Shaping a nanobody against Oxidation resistance protein 1

The nanobody covers a patch of Oxidation resistance protein 1 where strands and loops bring aromatic side chains together, alongside a glycine-rich loop and scattered aspartates. All structures and binding effects described here are predicted by computer, and none is measured in a laboratory.

The target sequence is: IGHAWHLAYSPEHHGSSLSTLYRNLSDLEGPGVLIRRFVPRQVFGAFVSHPFHFSDHFYGTGETFLFTFTPEFQVYPWTGENTFYIWGSKDAIAVGGGGGVFGLWLDSDLYHGASNRCVTFNNDPLSGHKDFLVLDLEFWNIQ

The starting binder is: EVQLVESGGGVVQPGGSLRLSCVASRITVRSRFMAWYRQTPGNQRDWLATIGNDGQTEYADSVKGRFTVSRDNAKNTVYLQMNSLRPEDTALYYCRDMGKDYWGQGTLVTVSS

Computed backbone of the complex, before any changes:
């Protein structure tokens, strides 16, 4: 409430490319929501404390969380067990980590993804499977 | 196509040591989270160790203190140093580019008394 949501990136408008995602977010600050949709009601994603950008290290804050709407609404908040919140490289983006997996991971084509239970959020695999495809993706900046 | 080639496995006595290597092609290990796993017949692959792109490491409790993961960026190679080996460490060992569903062929380690 009282916050404006601004659509900063979507493959439908901007093309499926990690470099384009970074460019569109480069002037933004503050939190955002990454939303992945799959037919017809599979919706999950992440609230991130900071926009995705290229980094050698995990960054962000414990305000970051993962969420699903299917099969039911769940929020996976920070466990306090590590600080692996947000990560971006030339090859991928990720939210959450530890134990040899990422909580939410998207390849550079922003089409292939993976989700596993990670130490940061102790989440269920967000898609119900460890691998998923991205048919619809959005990043919203929250002002 | 990405290829990961594990080597260095073999037969060793309990208490012995081995160093496993994972040579990567078509990716640069410096920019990746790389992980080691092992698998015994009929079981899921167990995570052992991870090395991140900044050099941070993480270990499973079962191997902490005995195994060390490292990498040599110049050789595009990730290593797993295994010390104080036990018979229960007998398994097929795999290297993985974390995030991707691609596995190397594995290298067999047998610890026999």
């Amino acid at each position: 409430i009282g916050h404006a949501w601004h659509l900063a990136y979507s493959p439908e408008h901007h093309g499926s490319s990690l470099s384009t995602l970074y460019r569109n977010l480069s002037d933004l600050e503050g939190p955002g929501v990454l939303i992945r949709r799959f037919v017809p009601r599979q919706v999950f994603g992440a609230f991130v404390s900071h926009p995705f950008h290229f980094s050698d290290h995990f960054y962000g804050t414990g305000e970051t969380f993962l969420f699903t709407f299917t099969p039911e609404f769940q929020v996976y908040p920070w466990t306090g067990e590590n600080t692996f919140y947000i990560w971006g490289s030339k090859d991928a983006i990720a939210v959450g980590g530890g134990g040899g997996v990422f909580g939410l991971w998207l390849d550079s084509d922003l089409y292939h993804g993976a989700s596993n239970r990670c130490v940061t959020f102790n989440n269920d695999p967000l898609s119900g499977h460890k691998d998923f495809l991205v048919l619809d993706l959005e990043f919203w900046n929250i002002q | 196509e990405v290829q990961l080639v594990e080597s260095g496995g073999g037969v060793v006595q309990p208490g012995g040591s081995l160093r496993l290597s994972c040579v990567a092609s078509r990716i640069t290990v410096r920019s990746r989270f790389m992980a080691w796993y092992r698998q015994t017949p009929g079981n899921q692959r167990d995570w052992l160790a991870t090395i991140g792109n900044d050099g941070q490491t993480e270990y499973a409790d079962s191997v902490k203190g005995r195994f060390t993961v490292s990498r040599d960026n110049a050789k595009n190679t990730v290593y797993l140093q295994m010390n104080s080996l036990r018979p229960e460490d007998t398994a097929l060992y795999y290297c993985r580019d974390m995030g991707k569903d691609y596995w190397g062929q594995g290298t067999l380690v047998t610890v026999s008394s």

Residues are numbered sequentially along each chain, not by an antibody scheme. At the start, the binder's CDR1 and CDR2 loops meet the target around W87, its CDR3 lies against target F102 and W105, and its framework residues Y37 and W47 touch the glycine-rich loop. Each round changes the running best, initially this starting binder, and is compared with it.

What do G99→W/K100→M do in CDR3? The variant scores far below the start. Binder G99 only grazes target F102, W105 and A114, while binder K100 rests on target W105 and forms a salt bridge with D107. The variant has no reliable pose. Tryptophan may crowd the site and methionine cannot keep the charge pair, but their effects cannot be separated.

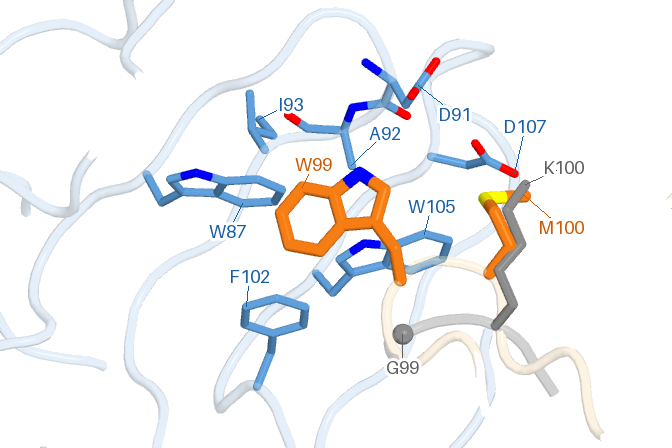
G99→W/K100→M is overlaid on the earlier pose near target F102, W105 and D107, with old side chains gray, new ones orange and target residues blue. Only one of the repeated predictions is pictured each time, with dashes for its possible hydrogen bonds; a bond that most other predictions lack is treated as absent in the text.

How does D54→N/G99→N fare? It scores below the start. Binder D54, in CDR2, touches target H57 and hydrogen-bonds to it. Asparagine keeps roughly that shape without the charge, and at binder position 99 it adds a side chain where there was none. Either could matter, and no dependable pose shows which.

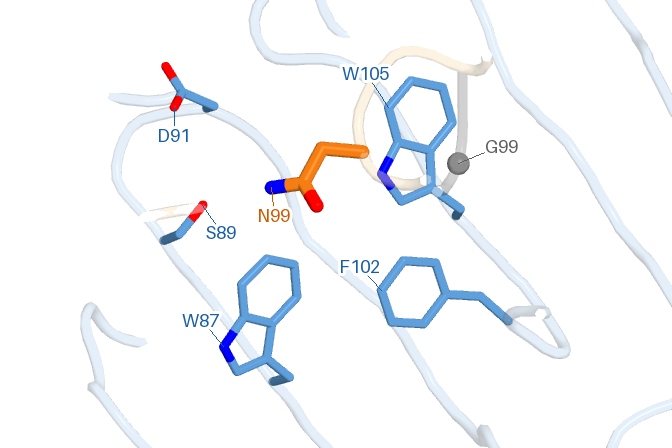
G99→N is laid onto the earlier pose beside target W87, F102 and W105.

What happens with F33→S alone? The design scores far below the start. Binder F33, in CDR1, nestles against the rings of target F58, W87 and F102. With serine, the binder cannot be placed with confidence. A small polar side chain probably leaves this hydrophobic surface uncovered.

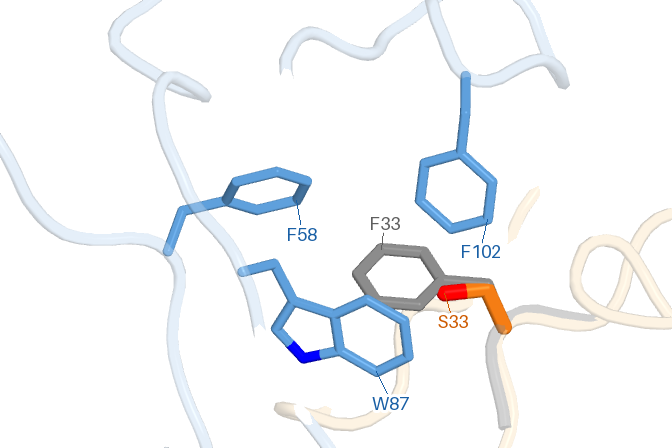
F33→S appears on the earlier pose among target F58, W87 and F102.

Where does N53→P/M98→Q land? It scores far above the start and becomes the running best, so both changes carry forward. In CDR2, P53 keeps asparagine's contact with target W87 and also meets target D56. In CDR3, Q98 lies against target G100, V101 and F102 as methionine does, and adds a hydrogen bond to the V101 backbone. Proline may steady its loop, while glutamine's amide plausibly suits exposed backbone. This round does not divide the credit.

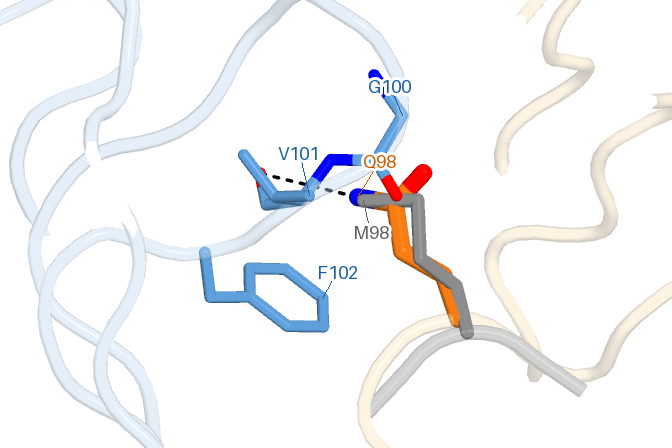
M98→Q is shown beside target G100, V101 and F102.

What follows from P53→T/G99→Y? The pair scores far below the running best. Threonine replaces the proline ring that sits against target D56 and W87, and tyrosine adds bulk near target F102 and W105. The resulting pose is uncertain, so a looser CDR2 and a crowded CDR3 are only possible explanations.

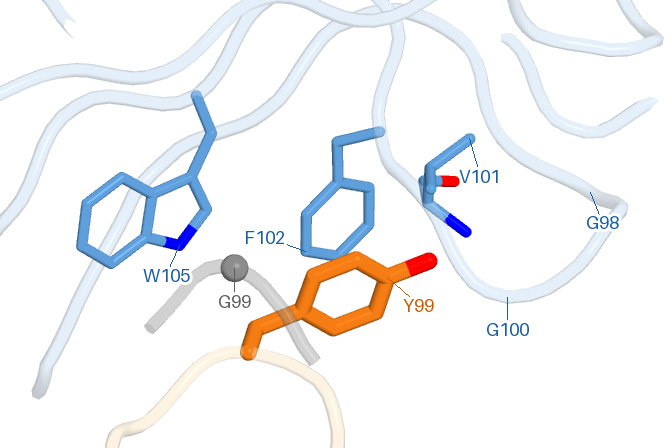
G99→Y is drawn with target G100, V101, F102 and W105.

How does the binder respond to F33→Q? It scores far below the running best, with no trustworthy pose. Glutamine reaches farther than serine, but its polar amide is probably a poor substitute for a ring against target F58, W87 and F102.

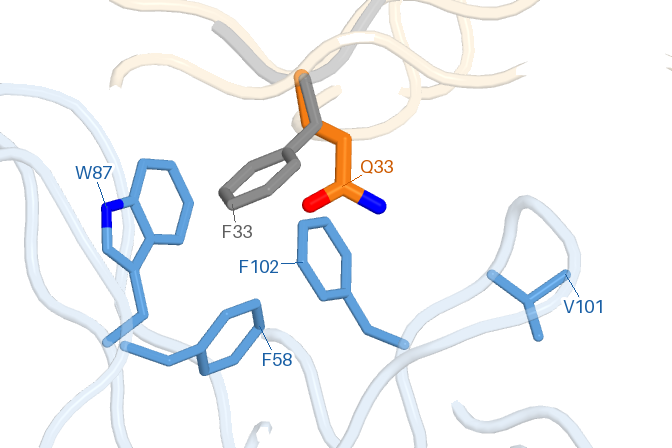
F33→Q is superimposed on the earlier pose near target F58, W87 and F102.

What is the effect of D54→E/Q98→M? This variant scores below the running best. Binder D54 now makes a backbone-to-backbone hydrogen bond with target D56. E54 still touches target H57 but loses that bond and presses against D56, bringing negative charges together. Binder M98 keeps the packing on target G100, V101 and F102 but gives up the V101 backbone bond. Both losses plausibly count, though neither is isolated.

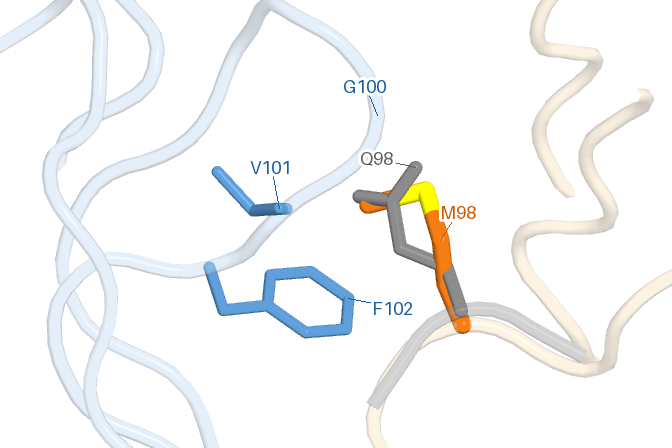
Q98→M is shown against target G100, V101 and F102.

How does S31→V/G99→L compare? It scores far below the running best. Binder S31 just brushes target W87, S89 and D91, and binder G99 makes similarly light contact nearby. No convincing pose emerges with the branched side chains. One reading is that a position with little contact need not have room to spare.

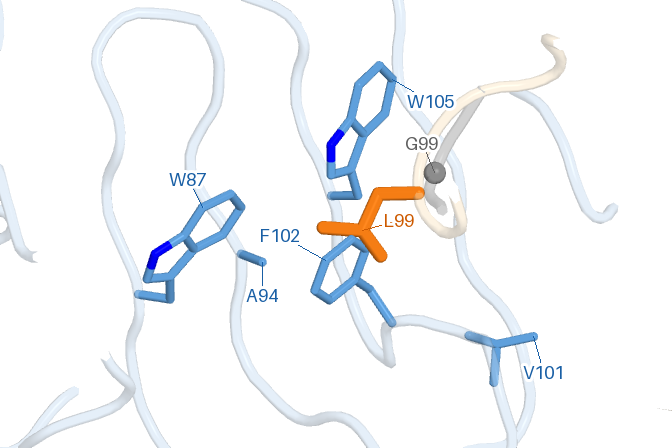
G99→L is placed on the earlier pose beside target W87, F102 and W105.

What about F33→D? The change scores far below the running best and leaves the binder's placement unresolved. Aspartate removes the ring facing target F58, W87 and F102, and burying its charge there would probably mean shedding water without gaining a partner.

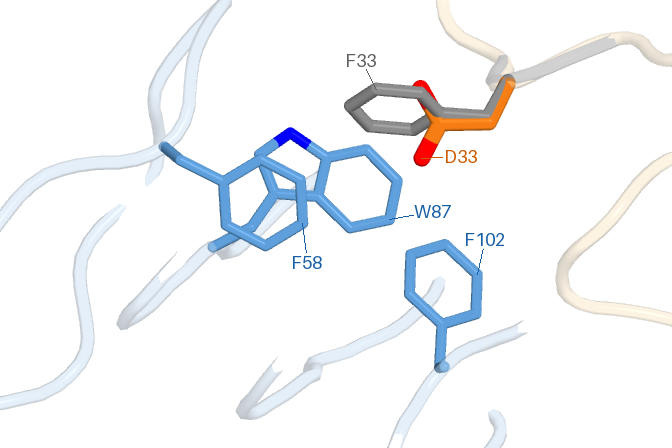
F33→D is overlaid on the earlier pose with target F58, W87 and F102.

What comes of F33→V/E58→L? Together they score far below the running best, without a reliable pose. Valine is hydrophobic but offers the target's rings less surface than phenylalanine. Binder E58, in CDR2, lies on target G98 and hydrogen-bonds to the backbone of target G99, which a leucine side chain cannot do. Either loss could contribute.

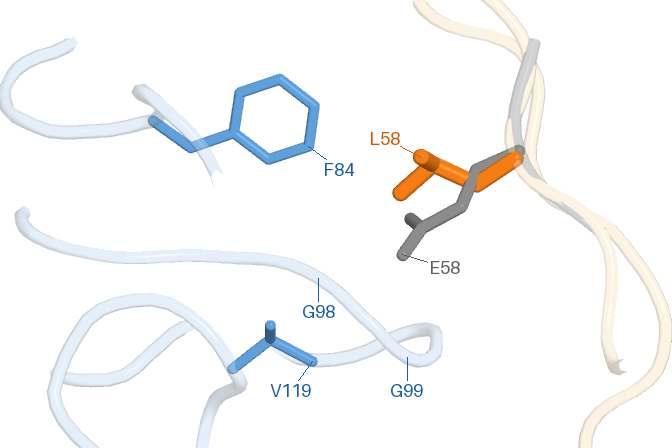
E58→L is set on the earlier pose near target F84, G98 and G99.

Where does S31→A/D101→E leave the design? It scores about level with the running best, and neither change is kept. Binder A31 still skims target W87 and S89, though no longer D91. Binder E101 loses aspartate's packing against target D131, yet its negative charge stays close by. Any repulsion there probably remains.

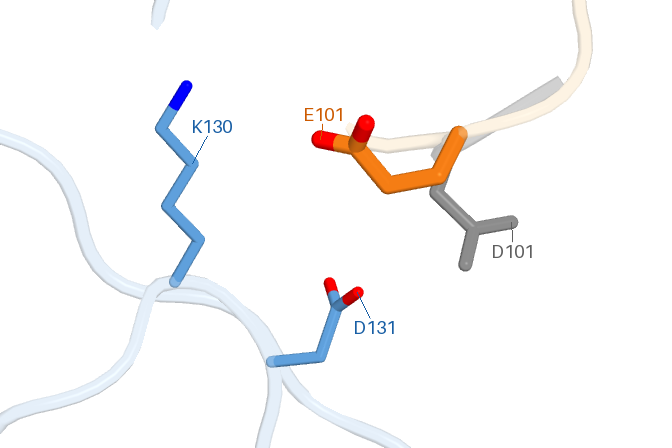
D101→E is drawn next to target K130 and D131.

How does F33→L/K100→L turn out? The variant scores far below the running best, and its pose is in doubt. At binder position 33, leucine lacks a flat face for target F58, W87 and F102. At binder position 100, it might cover target W105 but cannot replace lysine's salt bridge to target D107. Hydrophobic character alone seems insufficient in at least one of these places.

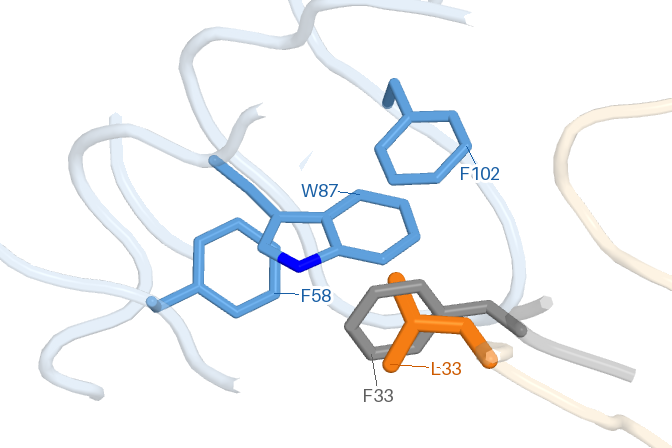
F33→L is shown among target F58, W87 and F102.

What do S31→R/R32→G do in CDR1? They score far below the running best. Binder R32 leans on target D91 and forms a salt bridge with it. With arginine moved one position earlier, there is no credible pose. The new arginine may point the wrong way, or the glycine may loosen the loop.

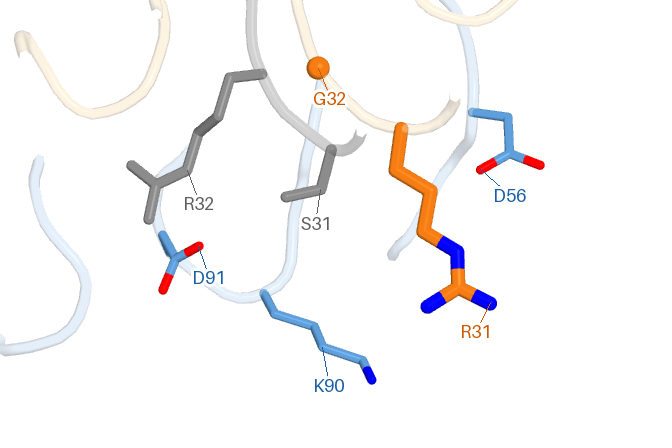
S31→R/R32→G appears with target D56, K90 and D91.

How does F33→W/K100→R fare? It scores above the running best, and both changes carry forward. Binder W33 meets target F58, W87 and F102, as phenylalanine does, with a broader ring system. Binder R100 preserves the contact with target W105 and the salt bridge to D107. Elsewhere, binder R30 gains a salt bridge to target D56, and binder Q56 hydrogen-bonds to that aspartate's backbone. Fuller aromatic packing or a small shift in seating may explain the gain, which belongs to the pair.

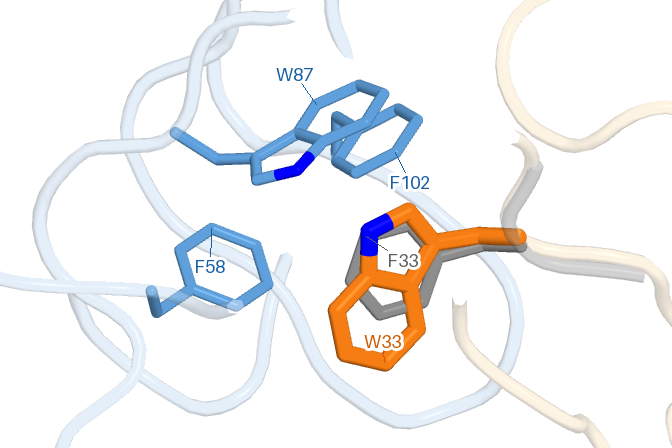
F33→W is drawn against target F58, W87 and F102.

What happens with R32→N alone? The design scores above the running best and takes its place. Binder N32 gives up the salt bridge to target D91 but stays against that residue, hydrogen-bonding to both it and target S89. Binder D101 also regains contact with target D131. A short amide may fit this polar spot more closely than a long, flexible arginine.

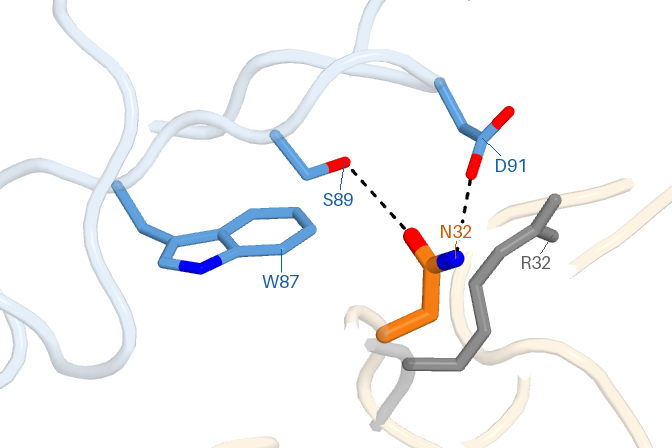
R32→N is shown beside target W87, S89 and D91.

What is the result of S31→E/G99→L? This pair scores far below the running best. Both positions go from glancing to substantial contact: binder E31 forms a salt bridge with target K90, and binder L99 presses on target W87, F102 and W105. Other contacts appear too, including binder R100 against target D91. However, binder N32 loses its packing on D91 and its hydrogen bonds to S89 and D91. The added contacts may come at the price of a more favorable arrangement.

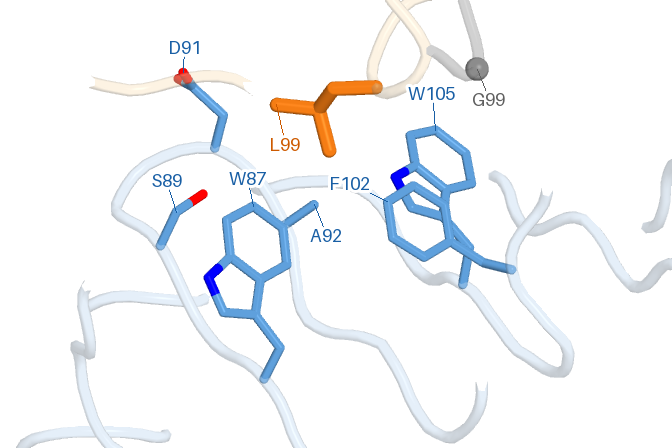
G99→L is shown near target W87, F102 and W105, with the old binder laid onto the new pose.

How does T28→R/W33→V compare? It scores far below the running best. Binder T28 lightly touches target K90 and D91, whereas R28 finds no lasting partner. Binder V33 still reaches target F58, W87 and F102, presumably covering them less fully. Binder D54 and Q56 gain contacts with target H57 and F84, respectively, but binder R30 loses its salt bridge to target D56 and binder N32 its packing on target D91, suggesting a shifted fit.

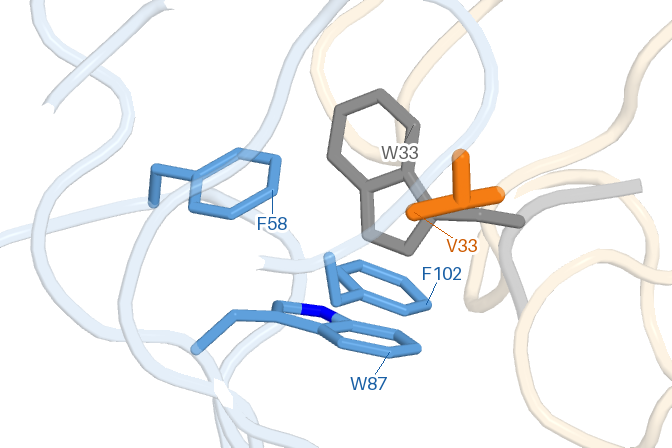
W33→V is drawn with target F58, W87 and F102.

The best design overall carries R32→N/F33→W/N53→P/M98→Q/K100→R. It scores far above the start, and its interface is predicted with confidence.

Its sequence is: EVQLVESGGGVVQPGGSLRLSCVASRITVRSNWMAWYRQTPGNQRDWLATIGPDGQTEYADSVKGRFTVSRDNAKNTVYLQMNSLRPEDTALYYCRDQGRDYWGQGTLVTVSS

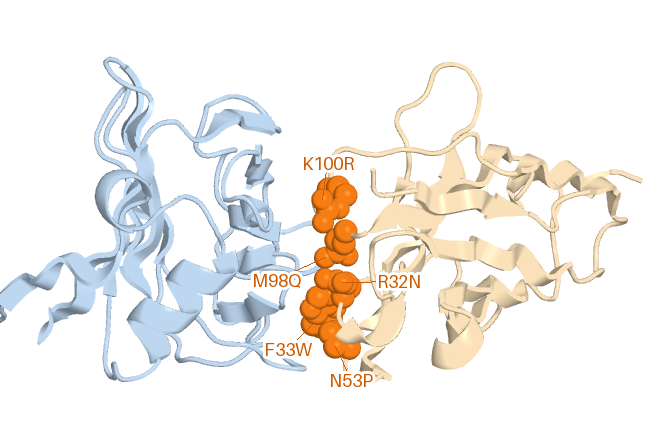
The whole final complex shows the target in pale blue and the binder in pale orange, with side chains that differ from the start as orange spheres.

Against this target, the predictions most clearly favor an aromatic side chain at binder position 33, facing target F58, W87 and F102. The best design has tryptophan there. Serine, glutamine and aspartate each score far lower on their own, as do valine and leucine when paired with other changes.

Around that core, they favor asparagine at binder position 32 for hydrogen bonds to target S89 and D91. Paired changes support proline at binder position 53, glutamine at 98 to reach the target's V101 backbone, and a long, positive side chain at 100. That arginine rests on target W105 in the best design, although its earlier salt bridge to D107 is no longer evident. Binder Y37, W47 and E58 hold the glycine-rich loop, while binder R30, D54 and Q56 engage target D56, but none of these is tested alone.

The predictions also favor keeping glycine at binder position 99, since every variant with a side chain there scores lower, though always alongside another change. They argue against losing the ring at binder position 33, pushing a longer acidic side chain toward target D56, and adding bulk at the expense of well-placed hydrogen bonds.